Interviewer: What is the target, and where does the binder sit on it?

Designer: It is a gamma-butyrobetaine hydroxylase-like N-terminal domain-containing protein from Gammaproteobacteria. The site comprises an exposed strand edge, an adjoining hydrophobic patch and nearby loops. Every structure and outcome here is computed, with nothing measured.

Interviewer: The target sequence is: MTMTQIRPTDIILHQQSHELEIRFNDGQTYHYPAEFLRVYSPSAEVRGHWGQRAKLEVDKQDVNITELIPVGQYGVKIVFDDGHDSGIYDWDYLYDLGHKQALYWTKYLEKLHEAGHQRRPPAHREGS

The starting minibinder, 64 residues long, is: QNYLPFTKKEKKRFKKIVKKLKKKYGKKYSRKEIIEEAENYLPFTARIIGEDGTVRRQRFKFDL

This is the structural model for those sequences.
């Protein structure tokens, strides 16, 4: 039976910290950096099909979310300030991303390393 | 969770959702369980905290 469906009960978009916060109906709350959502966008451009390689998104450390557009009962289209607006994130996908965020982030960093890409170090103010 | 302010349309919509769920699942689940499931479709207000610290609000609705 499919009567219980994972769904948000609260959403907060934090544009100052570049993150999306979602509380789900099971009581879990997840925080998603905009970069994380951007590089795991479910759009066909990013995800790929037919057995070809998924596109590796790079240089998204500063991306921010500008708009959330509800899509029916099952998700949200997320609009990013780099112009990417083709990703529709359903609630099951967002829940999976939140629950397994550390694993997915580690895999992304491994792919960046294998491709020879480096991210900037975390911001740390030295001297002034 | 506070459901105020729900409009007359939103209250009517909720009753329709309960009716649909009761028709589909009423033999297997209690009235309480059906109402609890229907509550997952209630609208909520998302908050957008802008870069200048201002807060905007956006109403999210779900259909069965």
């Amino acid at each position: 039976m499919t009567m219980t469906q994972i769904r948000p009960t609260d959403i907060i978009l934090h544009q100052q910290s570049h993150e999306l916060e979602i509380r789900f109906n099971d009581g879990q709350t997840y925080h998603y950096p905009a970069e994380f959502l951007r590089v795991y966008s479910p759009s066909a451009e990013v995800r790929g099909h037919w057995g070809q390689r998924a596109k590796l998104e790079v240089d998204k450390q500063d991306v921010n979310i500008t708009e959330l557009i509800p899509v029916g009962q099952y998700g949200v289209k997320i609009v990013f300030d780099d112009g990417h607006d083709s990703g529709i994130y359903d609630w099951d996908y967002l829940y999976d991303l939140g629950h397994k965020q550390a694993l997915y982030w580690t895999k992304y960093l491994e792919k960046l390393h294998e491709a020879g890409h480096q991210r900037r170090p975390p911001a740390h103010r030295e001297g002034s | 969770q506070n459901y105020l302010p729900f409009t007359k349309k939103e209250k009517k919509r909720f009753k329709k959702i309960v009716k649909k769920l009761k028709k589909k699942y009423g033999k297997k689940y209690s009235r309480k369980e059906i109402i609890e499931e229907a509550e997952n479709y209630l609208p909520f207000t998302a908050r957008i905290i802008g870069e200048d610290g201002t807060v905007r609000r956006q109403r999210f609705k779900f259909d069965l």

How do they fit together?

Designer: The binder's first strand pairs with the target's edge, R47 and I49 making backbone hydrogen bonds with target I11, L13 and Q15. Binder F44, F60 and F62 cover the patch formed by target P8, I11, P70, V76 and W91. Each mutant is compared with the incumbent, the best design so far.

Interviewer: I need a binder at least as good as the incumbent. Does Y29W clear that bar?

Designer: Yes, it is predicted to roughly match it. The loop tyrosine rests against target M1 and M3, whereas tryptophan only grazes M1, T2 and T4, and binder Y25 also loses M3. These contacts seem to matter little. The starting design stays.

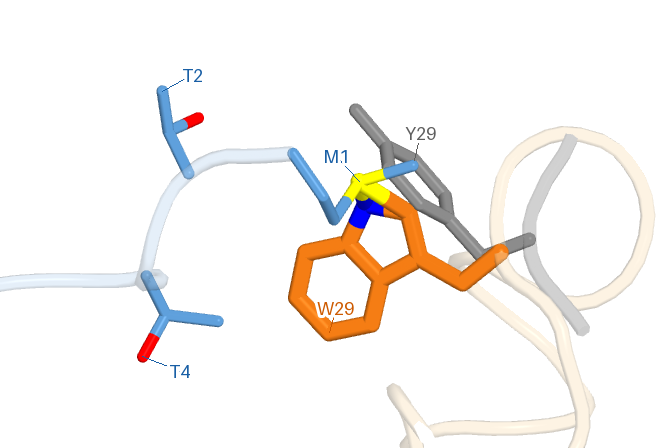
Y29W near target M1, T2 and T4, with the old binder overlaid on the new pose, the old side chain gray, the new one orange and target residues blue. Here and below, any dashes link polar atoms that lie close in one sampled model; the text follows the consensus of the predictions, so the two can differ.

Interviewer: Is the mutant with Y3I and E39H worse at binding than the incumbent?

Designer: No, it is predicted to be better, and both substitutions carry forward. Neither old residue has a steady contact. Now the pose shifts: I3, in the opening loop, meets target N25 and D26, and H39, in the second helix, makes a backbone hydrogen bond to target R7. Binder L4 also pairs with the backbone of target N25, while several contacts with target M3 disappear. Neither substitution can take the credit alone.

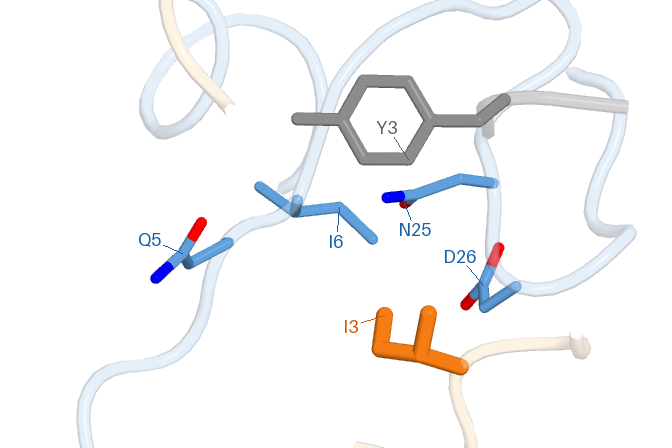
Y3I near target Q5, I6, N25 and D26, with the old binder overlaid on the new pose.

Interviewer: Should I prioritize I49Q with F60I when choosing binders to make?

Designer: No, predicted binding falls sharply. In the incumbent, I49 lies against target I12 within the strand pairing, and F60, on the second strand, covers target P70 and V76. The mutant cannot be placed reliably. Lost hydrophobic packing at either position could be responsible.

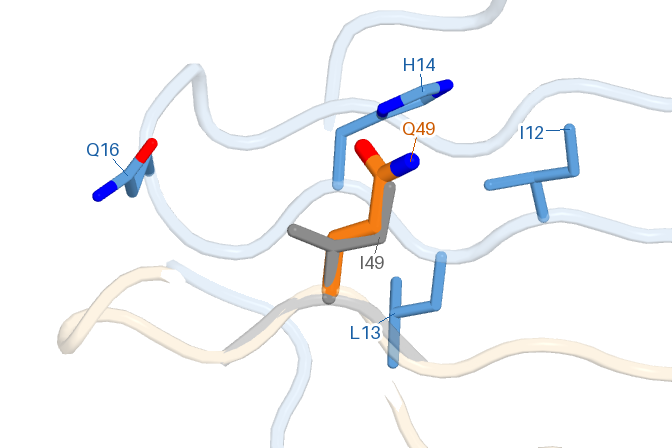
I49Q beside target I12, L13, H14 and Q16.

Interviewer: True or false: with F44L and A46W, the binder no longer binds as well as the incumbent.

Designer: True, it is predicted to bind far less well. On the first strand, F44 contacts target P8, I11 and W91, and A46 also meets I11. No dependable pose remains. Leucine may underfill one space, or tryptophan may crowd the other.

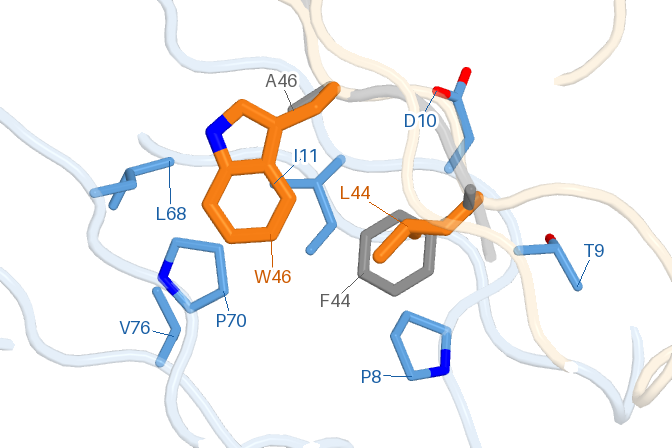
F44L and A46W near target P8, I11, L68, P70 and V76.

Interviewer: Consider I48H. Does it raise, lower or preserve binding?

Designer: It raises predicted binding and joins the incumbent. This first-strand isoleucine touches target L13 and Q15. Histidine keeps L13 and trades Q15 for L68, so its flat ring may fit better against the two leucines. The gain comes despite binder Y41 losing a hydrogen bond to target Q73.

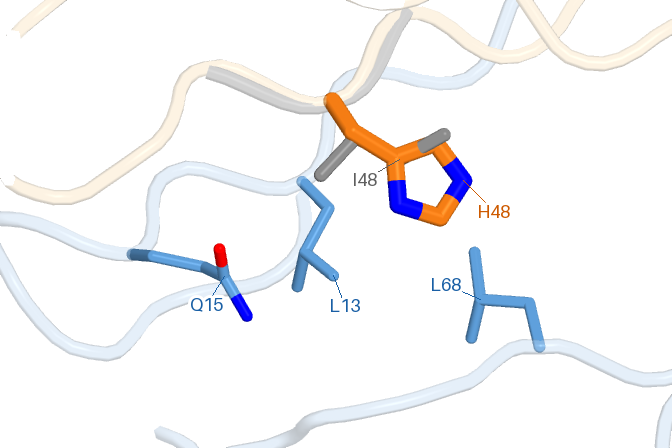
I48H beside target L13, Q15 and L68.

Interviewer: Does the mutant with F44Q and I49W at least match the incumbent?

Designer: No, it is predicted to fall far short. F44 nestles against target P8, T9, I11 and W91, and I49 against I12, but the mutant has no trustworthy placement. A polar amide may suit the greasy patch poorly, and a bulky indole may disturb the strand pairing. Their effects cannot be separated here.

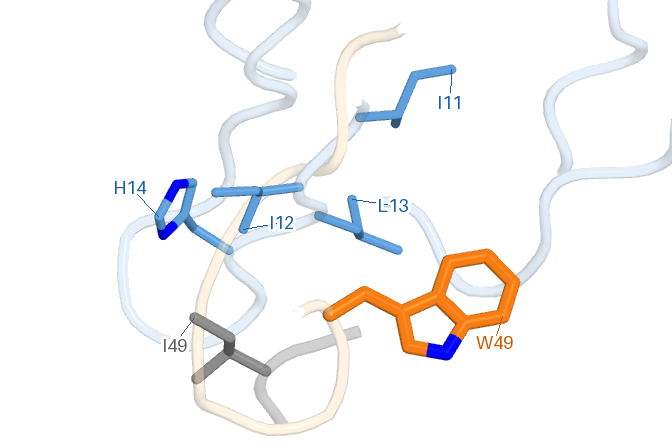
I49W near target I11, I12, L13 and H14, with the mutant overlaid on the earlier pose.

Interviewer: Is F44H alone worse at binding than the incumbent?

Designer: Yes, far worse in the prediction. Replacing the phenylalanine that contacts target P8, T9, I11 and W91 is enough to leave the pose uncertain. Histidine is aromatic too, but smaller and more polar, so I infer that this spot needs a large hydrophobic ring. That also fits the mutants containing leucine and glutamine here.

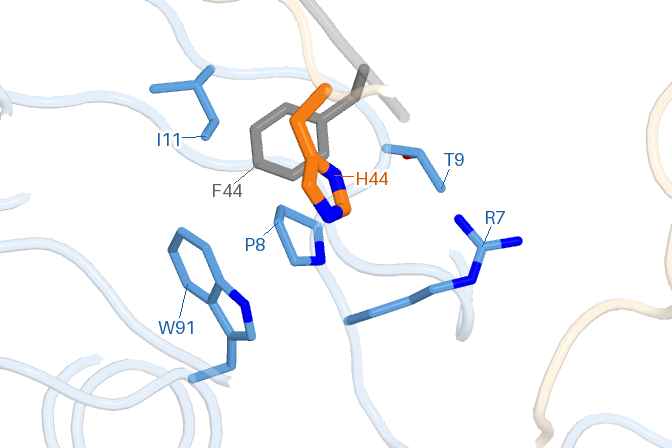
F44H among target R7, P8, T9, I11 and W91.

Interviewer: Should I prioritize E36R with T45W?

Designer: No, expected binding drops steeply. E36, in the second helix, touches target M3, while T45, on the first strand, only brushes target D10 and I11. The mutant has no reliable pose. Charge reversal or bulk beside the paired strands could be responsible, but these modest contacts don't settle it.

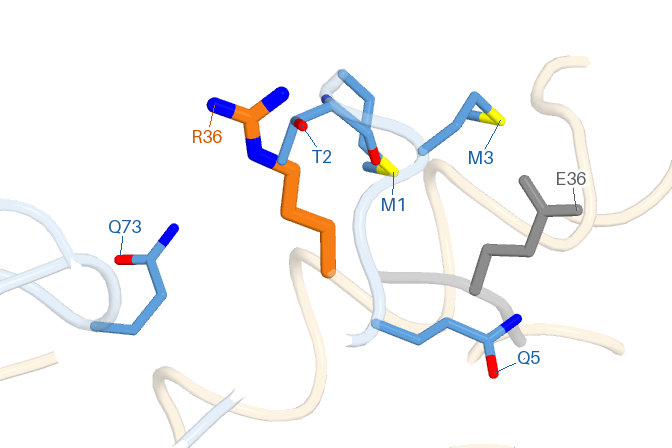
E36R near target M1, M3, Q5 and Q73, with the mutant overlaid on the earlier pose.

Interviewer: True or false: with N40K, the binder no longer binds as well as the incumbent.

Designer: False, it is modelled to bind about as well. This second-helix asparagine touches target Q73, and the longer lysine reaches Q5 too. Binder E10 gains a salt bridge with target R7, while binder L42 loses its backbone hydrogen bond to that arginine. The changes may offset each other, and the incumbent keeps N40.

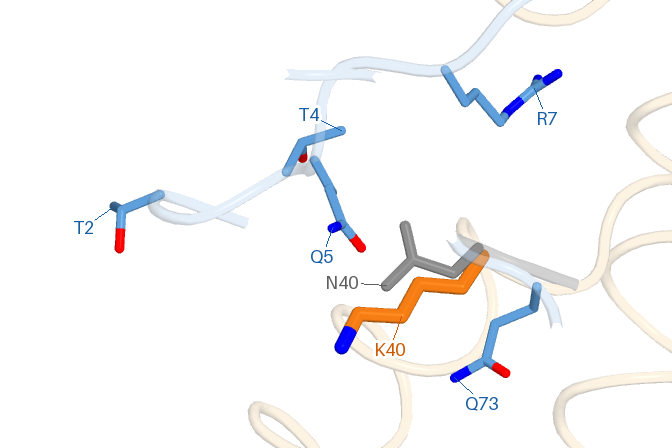
N40K near target T4, Q5, R7 and Q73.

Interviewer: Consider L42K with G53D. Do they raise, lower or preserve binding?

Designer: They lower predicted binding greatly. Loop residue L42 makes that backbone bond to target R7, and G53, on the second strand, skims target Q16. The mutant cannot be positioned with confidence. Lysine might repel the arginine, or the hairpin might need glycine's backbone freedom.

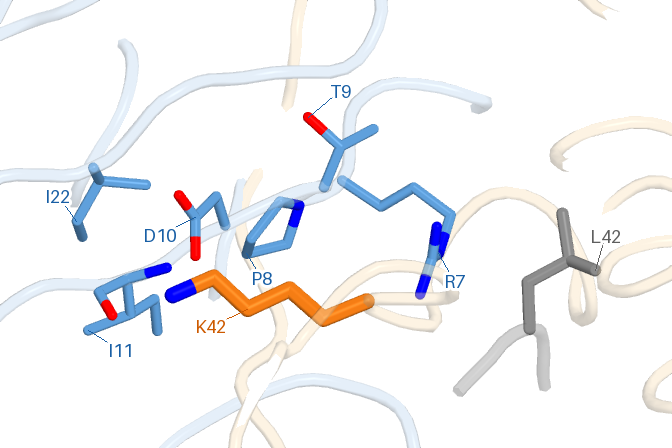
L42K near target R7, P8, T9 and D10, with the mutant overlaid on the earlier pose.

Interviewer: I need to equal the incumbent or beat it. Does H39M clear that bar?

Designer: No, its predicted binding falls short. H39 makes a backbone hydrogen bond to target R7, whereas methionine has no lasting contact. Binder Q1 also loses target I6, and binder I3 and L4 lose target N25. Histidine may help hold the helix and opening loop in position together.

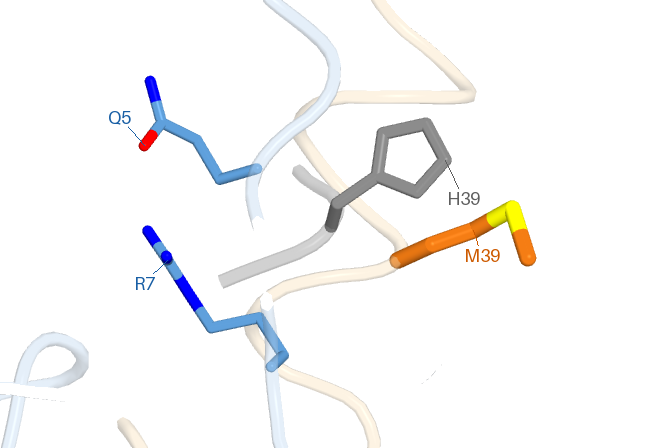
H39M beside target Q5 and R7.

Interviewer: Is the mutant with I3K and E51S worse at binding?

Designer: Yes, it is predicted to be worse. I3 contacts target N25 and D26, and lysine trades D26 for T4. In the hairpin loop, serine keeps E51's backbone bond to target Q16 but loses the Q15 contact and the hydrogen bond to N64. Gains elsewhere, including a salt bridge from binder R56 to target E67, apparently don't compensate. Either substitution could be at fault.

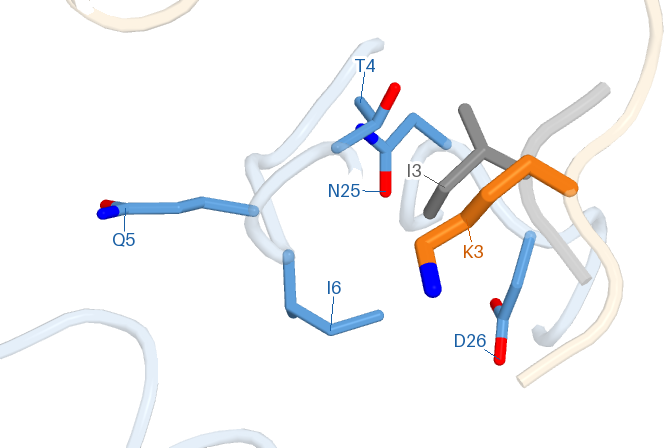
I3K near target T4, I6, N25 and D26.

Interviewer: Should D52Y be a priority?

Designer: No, computed binding falls a long way. D52 only grazes target Q16, yet the tyrosine mutant has no convincing pose. The contacts don't explain this. Aspartate often stabilizes tight turns, so it may be shaping the binder's hairpin.

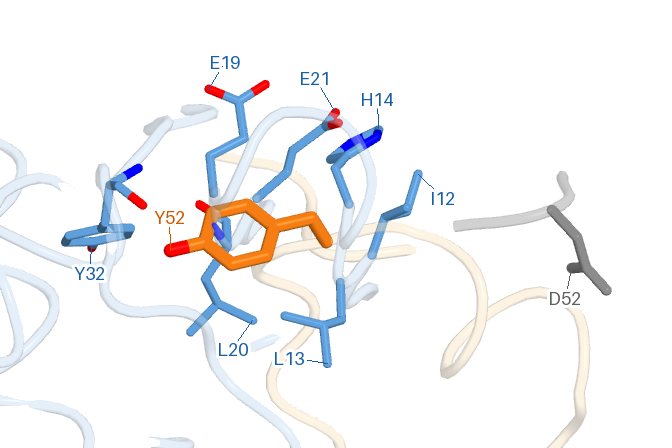
D52Y near target I12, H14, E19 and E21, with the mutant overlaid on the earlier pose.

Interviewer: True or false: with E36W and Q58N, the binder falls behind the incumbent.

Designer: True, and the predicted gap is large. E36 touches target M3, and Q58, on the second strand, hydrogen-bonds to the backbone of target L68. The mutant's placement is uncertain. Asparagine may be too short for that bond, or losing the glutamate may unsettle the helix. Neither mutant at position 36 isolates its effect.

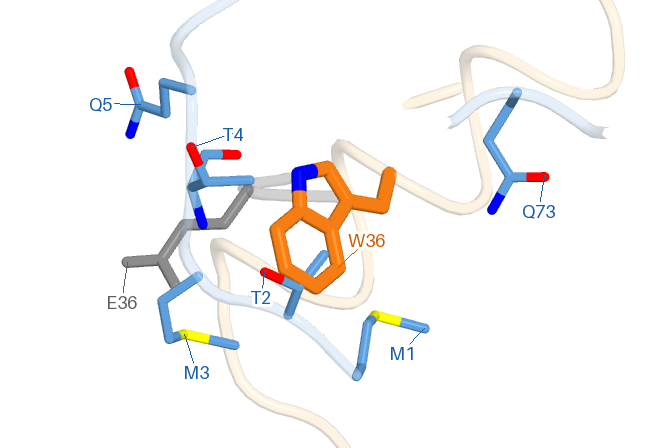
E36W near target M3, T4, Q5 and Q73, with the mutant overlaid on the earlier pose.

Interviewer: Consider P43D. Does it raise, lower or preserve binding?

Designer: It lowers predicted binding. Proline lightly touches target R7, and aspartate makes no steady contact despite its complementary charge. So small a contact explains little. Proline's rigidity may instead organize the loop leading into binder F44.

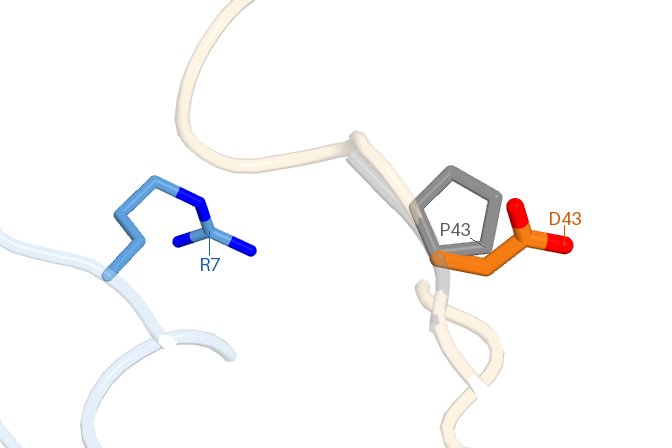
P43D beside target R7.

Interviewer: Is the L4K mutant at least as good as the incumbent?

Designer: No, it is expected to bind less well. L4, in the opening loop, pairs with the backbone of target N25 and lies against D26 and G27. Lysine keeps none of this, and binder E37 and N40 lose their contacts with target Q73. Leucine's packing seems more useful than a positive charge near target D26.

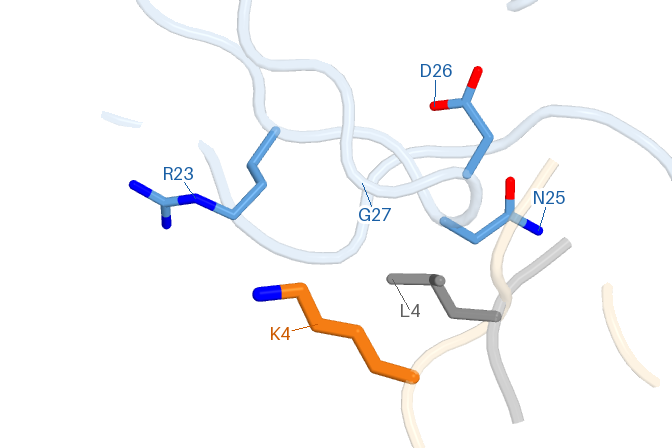
L4K near target R23, N25, D26 and G27.

Interviewer: Is the mutant with E51L and F60M worse than the incumbent?

Designer: Yes, its modelled binding is weaker. Leucine retains E51's contacts with target Q15 and Q16 but loses the hydrogen bond to N64, as serine does. F60 covers target P70, V76 and W91, whereas methionine reaches only P70. Either loss could matter, and the salt bridge from binder R56 to target E67 again appears without a net benefit.

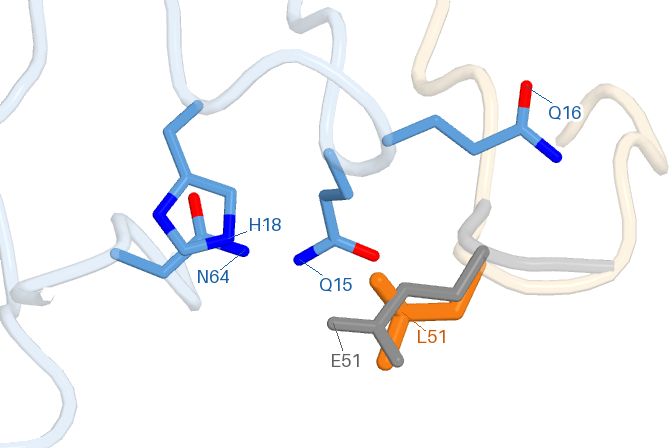
E51L near target Q15, Q16, H18 and N64.

Interviewer: Should I prioritize N40F?

Designer: Yes, predicted binding rises, and this mutant becomes the incumbent. Asparagine touches only target Q73, while phenylalanine adds Q5 and Y74, and binder E37 gains a hydrogen bond to Y74. Binder E10 forms a salt bridge with target R7, though a few contacts go, including binder L42's backbone bond to R7. Lysine also brings Q5 and that salt bridge without improvement, so engaging target Y74 is the likelier reason.

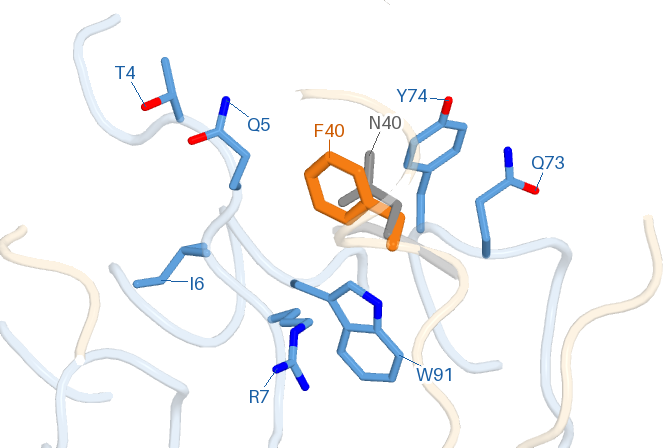
N40F among target Q5, R7, Q73, Y74 and W91.

Interviewer: Which design is best overall?

Designer: The one carrying Y3I, E39H, N40F and I48H. It is predicted to bind far better than the start, with a confidently modelled interface. Its sequence is: QNILPFTKKEKKRFKKIVKKLKKKYGKKYSRKEIIEEAHFYLPFTARHIGEDGTVRRQRFKFDL

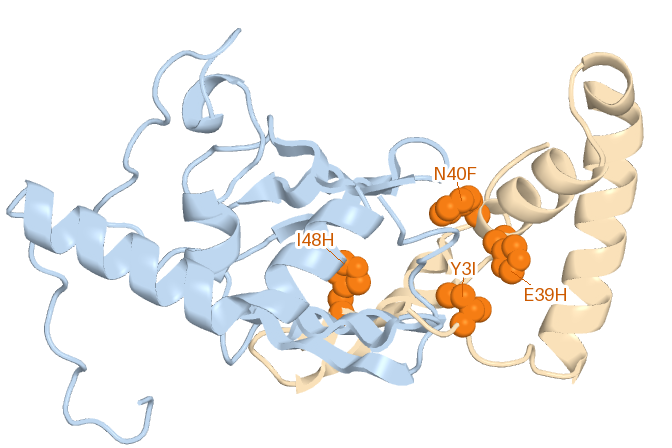
The final complex, with the target pale blue, the binder pale orange and side chains that differ from the start as orange spheres.

Interviewer: What does this target want from a binder?

Designer: The predictions favor a strand that pairs with target I11, L13 and Q15 through binder T45, R47 and I49, with R47 also forming a salt bridge to target D10. Beside it, phenylalanine at binder position 44 is the clearest side-chain requirement, and histidine is preferred to isoleucine at 48. In the second helix, they favor H39 by target R7 and an aromatic F40 against target Q73 and Y74. In the opening loop, they favor aliphatic L4, and perhaps I3, by target N25.

Hydrophobic I49 and F60, small A46, and hydrogen-bonding E51 and Q58 also look worth keeping in the binder, though that evidence comes only from paired substitutions. The predictions argue against smaller or more polar residues at 44, against adding a charge just because an opposite one lies nearby, and against assuming that lightly contacting loop residues such as binder P43 and D52 are free to change.